The target was a polymerase nucleotidyl transferase domain-containing protein from Actinomycetes, and the sequence used may represent a single domain of it. The site combined a helical face, rich in aromatic and aliphatic side chains, with a neighbouring region of strands and loops.

Target sequence: MGSRQAEVTGHLALLDRSAPGLVVAVHVVGSATLDDLAPGSDLDLVVELSRTPTETDLAALSAALTPELDVAYLVDGEPGPWARDGELHADPPAQLTPVLRHQLNLYSRTLRGARPHFPVTAAEVADYCRTNLREYWQPLLDHAAAATGPVFRDGVLWLGLGPARLWHTIRTGEIVGKSRAGELAAAHWTDLAGPVREIVAARHDPNAQLAEGHRRAVVELGRRVLAAS

Starting binder, a 90-residue minibinder: MRRRRGRFRRIRIRRNNRRGVRRIRRVLRRHPRFLAWLLGLDEDEADEIGANPEEFLEEFFDEDGELVFPEEFARFLELFLKNESFFSFI

Computed backbone of the complex, before any changes:
């Protein structure tokens, strides 16, 4: 938390000097607020701006970034620029999805400004999660089922728990981190529990090996989630 | 496999579409290991895609300067482009 807080503080201090009055509010979202930090986790921020950034403001935003900060900037509650890997992008603009609105409302920590309120219904959140499962995760899982190349640890970790998070949110409205979602899925589909728990553990152990059996478990878990949702 | 993936898909982004090419490079930097995994490449090859996406892309421009990829790679590239500005909750 110290270096992450220092990075946010540094970002804001630079902007307050180089673009006074630009940053109105700062909200932390994502793994840092869901008790789901793993080695190498980025810090996810939503930053509210007082105005549409000028060219000078965009230069200031870019100069204040570090690779550890993923930032969505909002102007008057609407998506604006975004930053990832230390780079600022404006086209396409950030996305203020139903899940992100839900996180801002209930799962955020406000460091500056007023606590956020972005209207969203439980039905909108669940519908978004179902659409994301079918349009984003299903194609990835279908390809992973057919894949015959080497098993990359990062690929299995990435594919392994995202669908479980969405399954839980569709079912309950609750947003949870990847490790908690994995445990919930393992408790529900007990025949998959061994490999699913190994994937959860591997998030915190860079020496843990993931193999073909874990790829198959990820694919099967994803299929169970798609069927139940 | 060759009968299904012997096919290629044209991504309608030409070499001189600087914005489009820049977006594709960002996707390659963001997902180099997954994209390498889709191609059966090893970790060192994946790291080269992430480090040098411009050189990687040069192999895929056709004679008209348009990007052409194996069908499945193109599908995932398009999927990642559609979700490029998505916050990192996925």
């Amino acid at each position: 938390m110290g270096s992450r807080q220092a990075e946010v503080t540094g970002h804001l201090a630079l902007l307050d000097r180089s673009a006074p009055g630009l940053v109105v509010a700062v909200h932390v979202v994502g793994s840092a607020t869901l008790d789901d930090l793993a080695p190498g986790s980025d810090l996810d921020l939503v930053v509210e701006l007082s105005r549409t950034p000028t060219e000078t403001d965009l230069a200031a935003l870019s100069a204040a970034l570090t690779p550890e900060l993923d930032v969505a900037y909002l102007v008057d509650g609407e998506p604006g620029p975004w930053a990832r890997d230390g780079e600022l992008h404006a086209d396409p603009p950030a996305q203020l999805t139903p899940v992100l609105r839900h996180q801002l409302n209930l799962y955020s920590r406000t460091l500056r400004g007023a606590r956020p309120h972005f209207p969203v219904t439980a039905a909108e959140v669940a519908d978004y999660c179902r659409t994301n499962l079918r349009e984003y995760w299903q194609p990835l899982l279908d390809h992973a089922a057919a894949a015959t190349g080497p098993v990359f640890r990062d690929g299995v970790l990435w594919l392994g728990l995202g669908p479980a998070r969405l399954w839980h949110t569709i079912r309950t409205g609750e947003i949870v981190g990847k490790s908690r979602a994995g445990e919930l899925a393992a408790a529900h589909w007990t025949d998959l529990a061994g490999p699913v728990r190994e994937i959860v553990a591997a998030r915190h152990d860079p020496n843990a090996q993931l193999a073909e059996g874990h790829r198959r478990a990820v694919v099967e878990l994803g299929r169970r989630v798609l069927a139940a949702s | 496999m060759r009968r299904r993936r012997g096919r290629f898909r044209r991504i309608r982004i030409r070499r001189n579409n600087r914005r489009g090419v820049r977006r594709i490079r960002r996707v390659l930097r963001r997902h180099p290991r997954f994209l390498a995994w889709l191609l059966g490449l090893d970790e060192d090859e994946a790291d080269e895609i992430g480090a040098n996406p411009e050189e990687f892309l040069e192999e895929f421009f056709d004679e008209d300067g348009e990007l052409v990829f194996p069908e499945e790679f193109a599908r995932f590239l398009e999927l990642f482009l559609k979700n490029e500005s998505f916050f990192s909750f996925i």

In the starting model, helices 2 and 5 of the binder lay against the helical face, around target Y136, L140, H143 and W158. Binder helix 1 approached target R84, H89 and D91, while the binder's C-terminal loop ran past target W82 toward D70 and L100.

All structures were computed, and each change in binding reflects a model's assessment of the predicted interface rather than a measurement. Each candidate was made from and compared with the reference, meaning the best design up to that point. Replacements always refer to binder positions.

Candidate 1, S85K/S88N, was predicted to weaken binding. In the binder's terminal loop, S85 had rested against target W82 and hydrogen-bonded to the backbone of target P93. Lysine kept the W82 contact and reached target P92 and Q95, but gave up that bond. Binder N88 added a hydrogen bond to target Q103, while binder R23 and F86 lost contact with target P92 and Y128, respectively. These losses may have outweighed the gains, although the two replacements could not be judged separately.

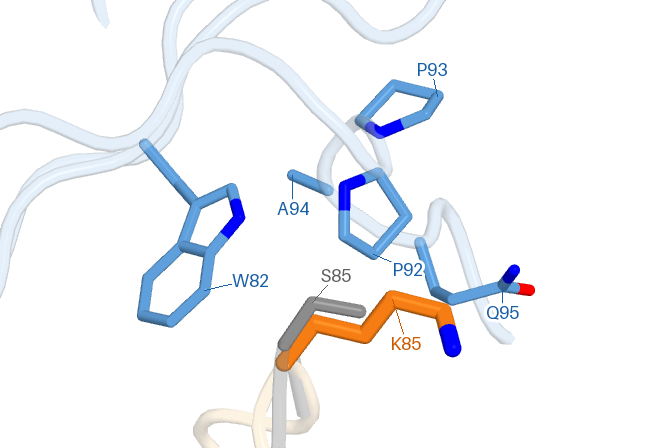
S85K beside target W82, P92, P93 and Q95, with the old side chain in gray, the new one in orange and target residues in blue. Throughout, dashed lines are the polar contacts of just the one model drawn; a bond that most other predictions lack is treated as absent in the text.

Candidate 2, L79I/S85G, left predicted affinity about where it was. Isoleucine in binder helix 5 preserved the packing against target Y136 and extended it to P139. Glycine lost the serine's hydrogen bond to target P93 and only grazed the surface, and the neighbouring loop residues changed partners. That bond therefore seemed dispensable here, making its loss an incomplete explanation for candidate 1.

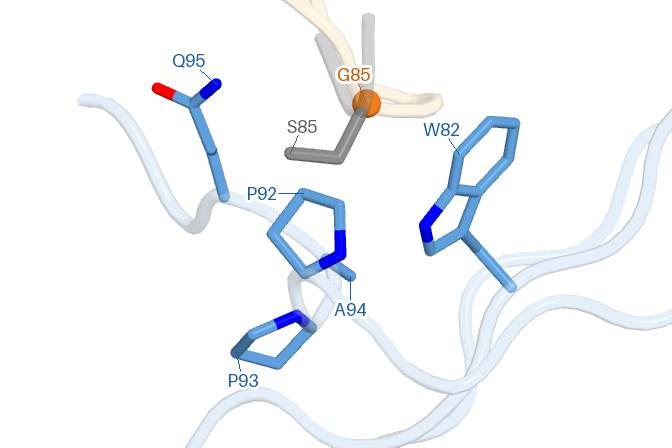
S85G with target W82 and the loop from P92 to Q95.

With F34M/F86H, candidate 3 came out level with the reference in the prediction. F34, in binder helix 2, had contacted target L140 and W158, whereas methionine touched only W158. Histidine at binder position 86 retained the backbone hydrogen bond to target R84 and exchanged packing against target Y128 for a hydrogen bond. Neither phenylalanine appeared essential.

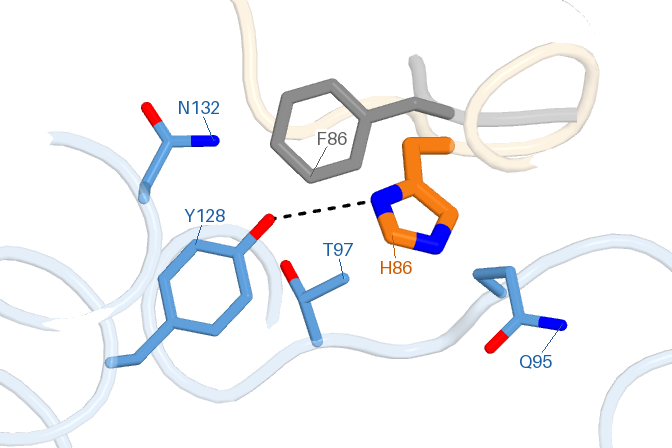
F86H among target Q95, T97, Y128 and N132.

Predicted affinity was lower for candidate 4, F76Y/F87A. Tyrosine in binder helix 5 kept the contacts of F76 with target P139, L140 and H143 and added a hydrogen bond to the P139 backbone. Alanine lost the packing that binder F87 had made against target D70, V71 and A72, and the adjacent binder F86 lost its backbone bond to target R84. A loosened terminal loop was one plausible cause, but the tyrosine could also have carried a cost.

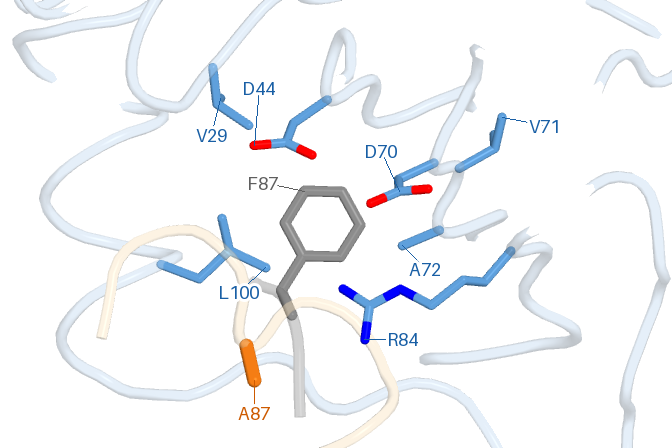
F87A near target D70, V71, A72 and R84.

Candidate 5, F34L/E84L, came out far behind in the prediction. Binder L34 touched target W158 but not L140, just as methionine had, so that loss alone hardly explained the decline. Binder L84 stayed against target W82 but lacked the backbone hydrogen bond that E84 had made to target R84. Binder F86 also lost its bond to that arginine, along with its contact with target T97. Exchanging a charged loop residue for a hydrophobic one may have shifted the backbone, though E84L was not tested alone.

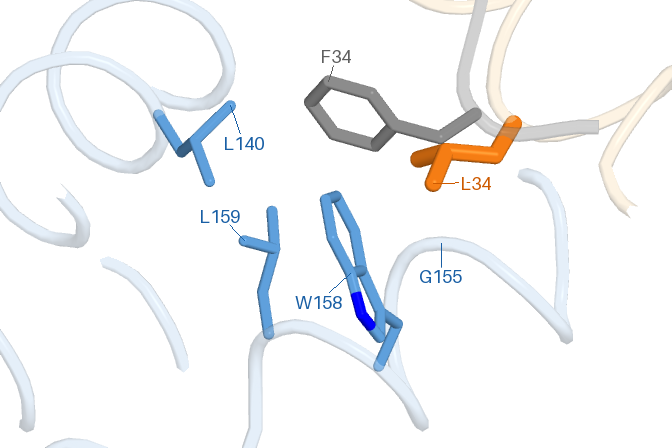
F34L with target L140, G155, W158 and L159.

The single replacement S88F, in candidate 6, made no appreciable difference to predicted binding. Serine had lacked a stable partner, whereas phenylalanine settled among target V29, D44, L45, V46, D70, A72 and L100, with its backbone bonded to target Q103. Binder F86 meanwhile lost its backbone bond to target R84. That loss, or the cost of covering acidic groups with a nonpolar ring, may have cancelled the benefit of the added packing.

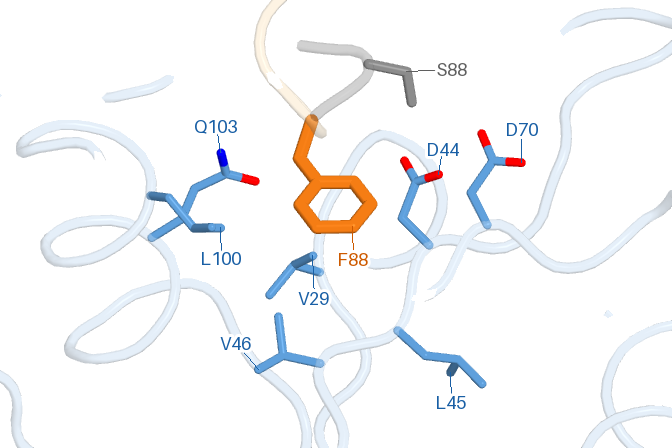
S88F surrounded by target V29, D44, L45, V46, D70, L100 and Q103.

Candidate 7 carried F34E/E84S and was predicted to diminish binding sharply. The model could not place the binder reliably, so no new contacts could be assigned. A carboxylate would plausibly be unfavorable where binder F34 had met the nonpolar target residues L140 and W158, particularly with target D154 in the vicinity. However, binder E84 was also replaced, as in candidate 5, and either position could have been responsible.

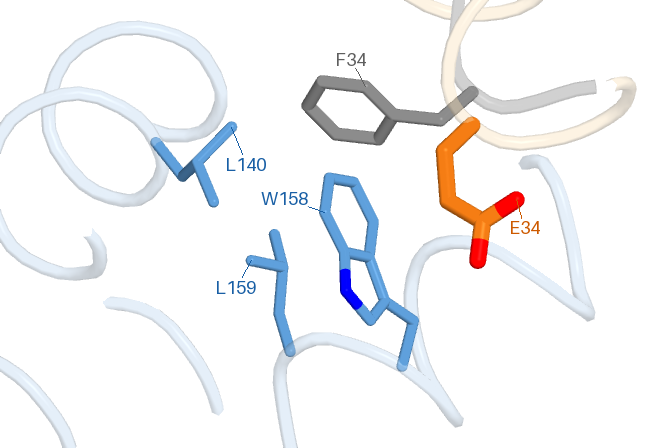
F34E shown with target L140, W158 and L159.

Candidate 8 carried F34R and was predicted to strengthen binding greatly. Arginine kept the contact with target W158 and touched target F152 in place of L140. Binder W37 also came against W158, and binder E72 gained a hydrogen bond to target H143, although binder H31, F80 and N83 lost some packing. Arginine can lie along aromatic rings while leaving its charge exposed to solvent, which may have suited this patch better than the other side chains tried. No salt bridge from R34 was seen at this stage, and the contacts explained the size of the gain only in part. This design replaced the starting binder as the reference.

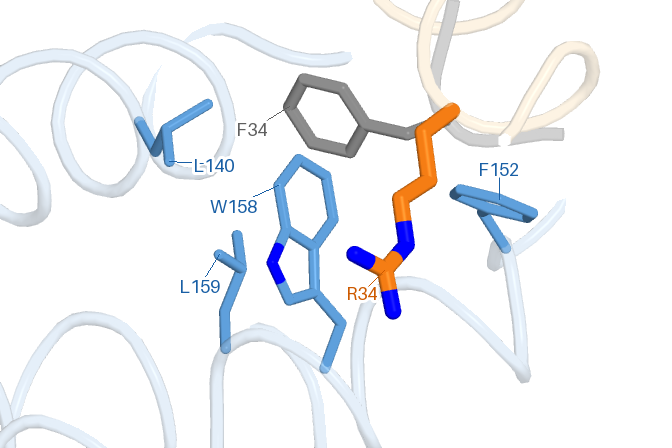
F34R shown with target L140, F152, W158 and L159.

Candidate 9 added W37F/F76L and came out ahead in the prediction. In the reference, binder W37 had contacted target H143, A144, F152, W158 and L159. The smaller phenylalanine instead sat among target V151, F152, G155, V156 and R215. Binder L76 kept only the H143 contact of its predecessor. Alongside these changes, binder R34 formed a salt bridge with target D154, and binder A36 met target F152. Reduced bulk may have let helix 2 seat more favorably, but neither replacement could be credited alone. Both were carried forward with F34R as the new reference.

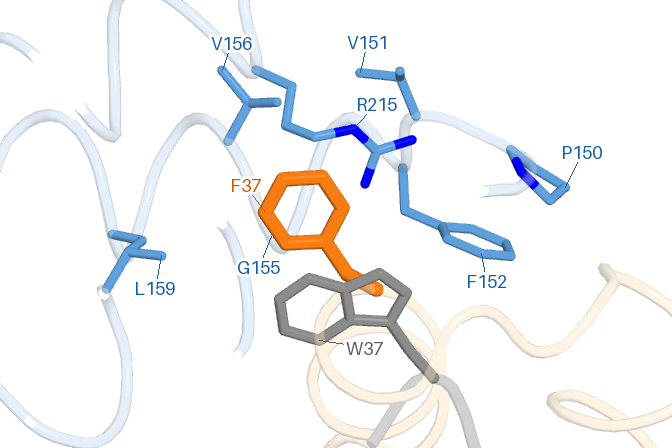
W37F among target V151, F152, G155, V156 and R215.

For candidate 10, R30Y/F87E, predicted affinity was essentially unchanged. R30 in binder helix 1 had placed a positive charge close to target R84. Tyrosine removed that pairing, lay against target W82 and R84, and hydrogen-bonded to target E87, H89 and the R84 backbone. The glutamate at binder position 87 found no lasting partner, forfeiting the phenylalanine's contacts with target D70, V71, A72 and W82. A gain at one position may have offset a loss at the other, or both may have mattered little.

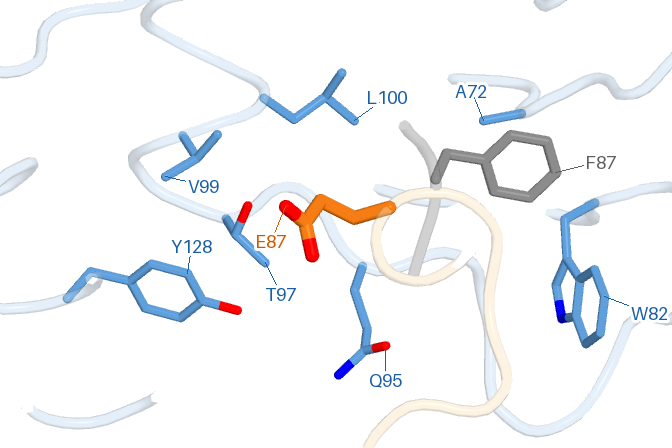
F87E with target A72, W82, Q95, T97 and L100.

F86E, in candidate 11, was predicted neither to boost nor to diminish binding. Glutamate preserved the backbone bond to target R84 and the packing against target Q95 and T97, and it added a hydrogen bond to target Y128. Binder R30 also gained a salt bridge with target D70. The polar surroundings of position 86 apparently accommodated a charged side chain about as well as an aromatic one.

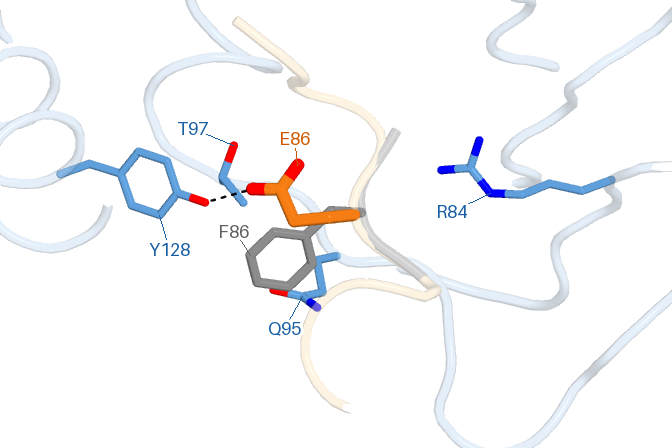
F86E beside target R84, Q95, T97 and Y128.

Candidate 12, L76Y, came out behind in the prediction. Tyrosine contacted target L140, whereas leucine had contacted H143, and the salt bridge between binder R34 and target D154 disappeared. The larger, hydroxyl-bearing ring may have disturbed how helices 2 and 5 sat together on the target. This result also supported the possibility that tyrosine had contributed to the decline in candidate 4.

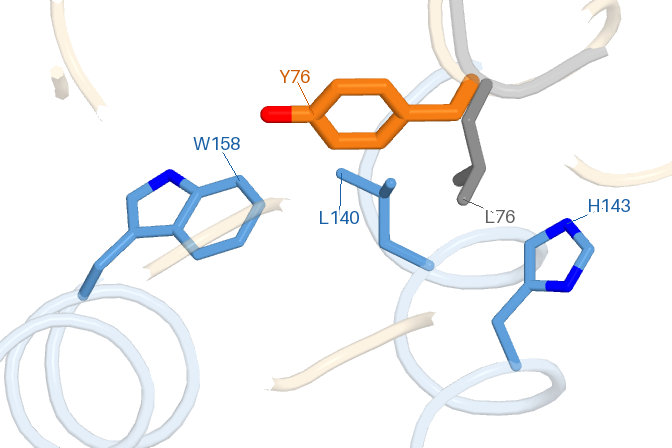
L76Y near target L140, H143 and W158.

Candidate 13, R30W/F86H, roughly matched the reference in predicted affinity. Tryptophan removed the like-charge pairing with target R84 and spread across target W82, R84 and H89, while binder R29 formed a salt bridge with target E87. Binder H86 hydrogen-bonded to target Q95 and Y128, but both it and binder E84 lost their backbone bonds to target R84. As in candidate 10, a pair of replacements that relieved the apparent repulsion brought no net advantage.

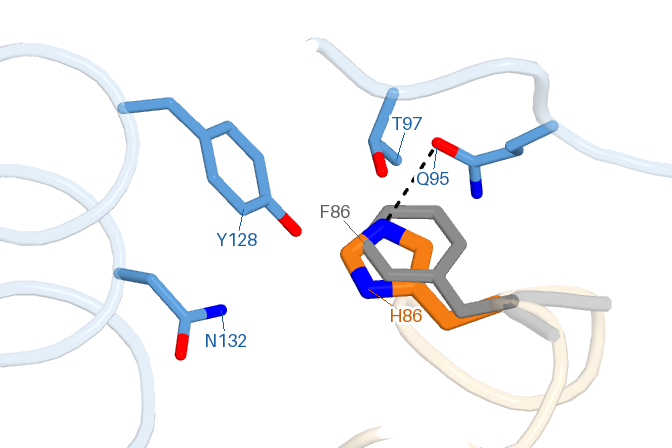
F86H with target Q95, T97, Y128 and N132.

Predicted binding held steady with F86W in candidate 14. Tryptophan kept the backbone bond to target R84 and traded contacts with target Q95 and T97 for packing against N132 and a hydrogen bond to Y128. Together with the histidine and glutamate variants, this suggested that binder position 86 tolerated a range of sizes and polarities.

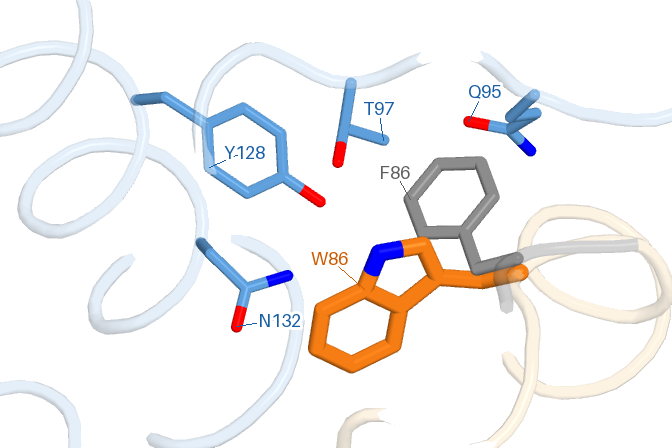
F86W alongside target Q95, T97, Y128 and N132.

Candidate 15, L79I, had little effect on predicted affinity. Leucine and isoleucine both lay against target Y136, P139 and L140. In agreement with candidate 2, this largely nonpolar patch seemed indifferent to where the aliphatic side chain branched.

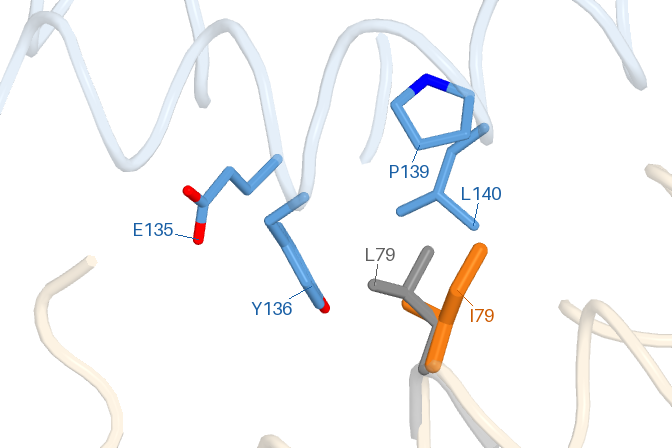
L79I against target E135, Y136, P139 and L140.

The best design overall was candidate 9, which differed from the starting binder by F34R/W37F/F76L. Its predicted affinity was far higher than that of the start, and its interface was modelled with confidence.

Final binder sequence: MRRRRGRFRRIRIRRNNRRGVRRIRRVLRRHPRRLAFLLGLDEDEADEIGANPEEFLEEFFDEDGELVFPEEFARLLELFLKNESFFSFI

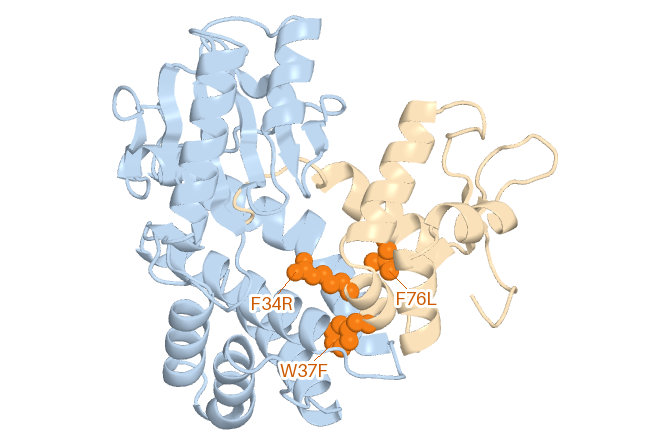
The whole final complex, with the target in pale blue, the binder in pale orange and the side chains of F34R/W37F/F76L as orange spheres.

Taken together, the predictions favored a binder whose helices 2 and 5 fitted the target surface around H143, F152, D154 and W158. The clearest preference was for arginine at binder position 34, which in the final model lay against target W158 and paired with D154. Phenylalanine at position 37 and leucine at 76 were favored as a pair over bulkier aromatics. Binder L38 and F80 supplied further nonpolar contacts but were never varied, and either leucine or isoleucine served at 79. In the terminal loop, the predictions supported keeping binder E84, since both candidates that replaced it fell far behind, although both also altered position 34. Position 86 accepted varied side chains, and neither added packing at 88 nor the aromatic replacements tried at 30 yielded a predicted gain. The choices to avoid, according to the predictions, were tyrosine at binder position 76 and the combinations S85K/S88N, F76Y/F87A and, above all, F34L/E84L and F34E/E84S.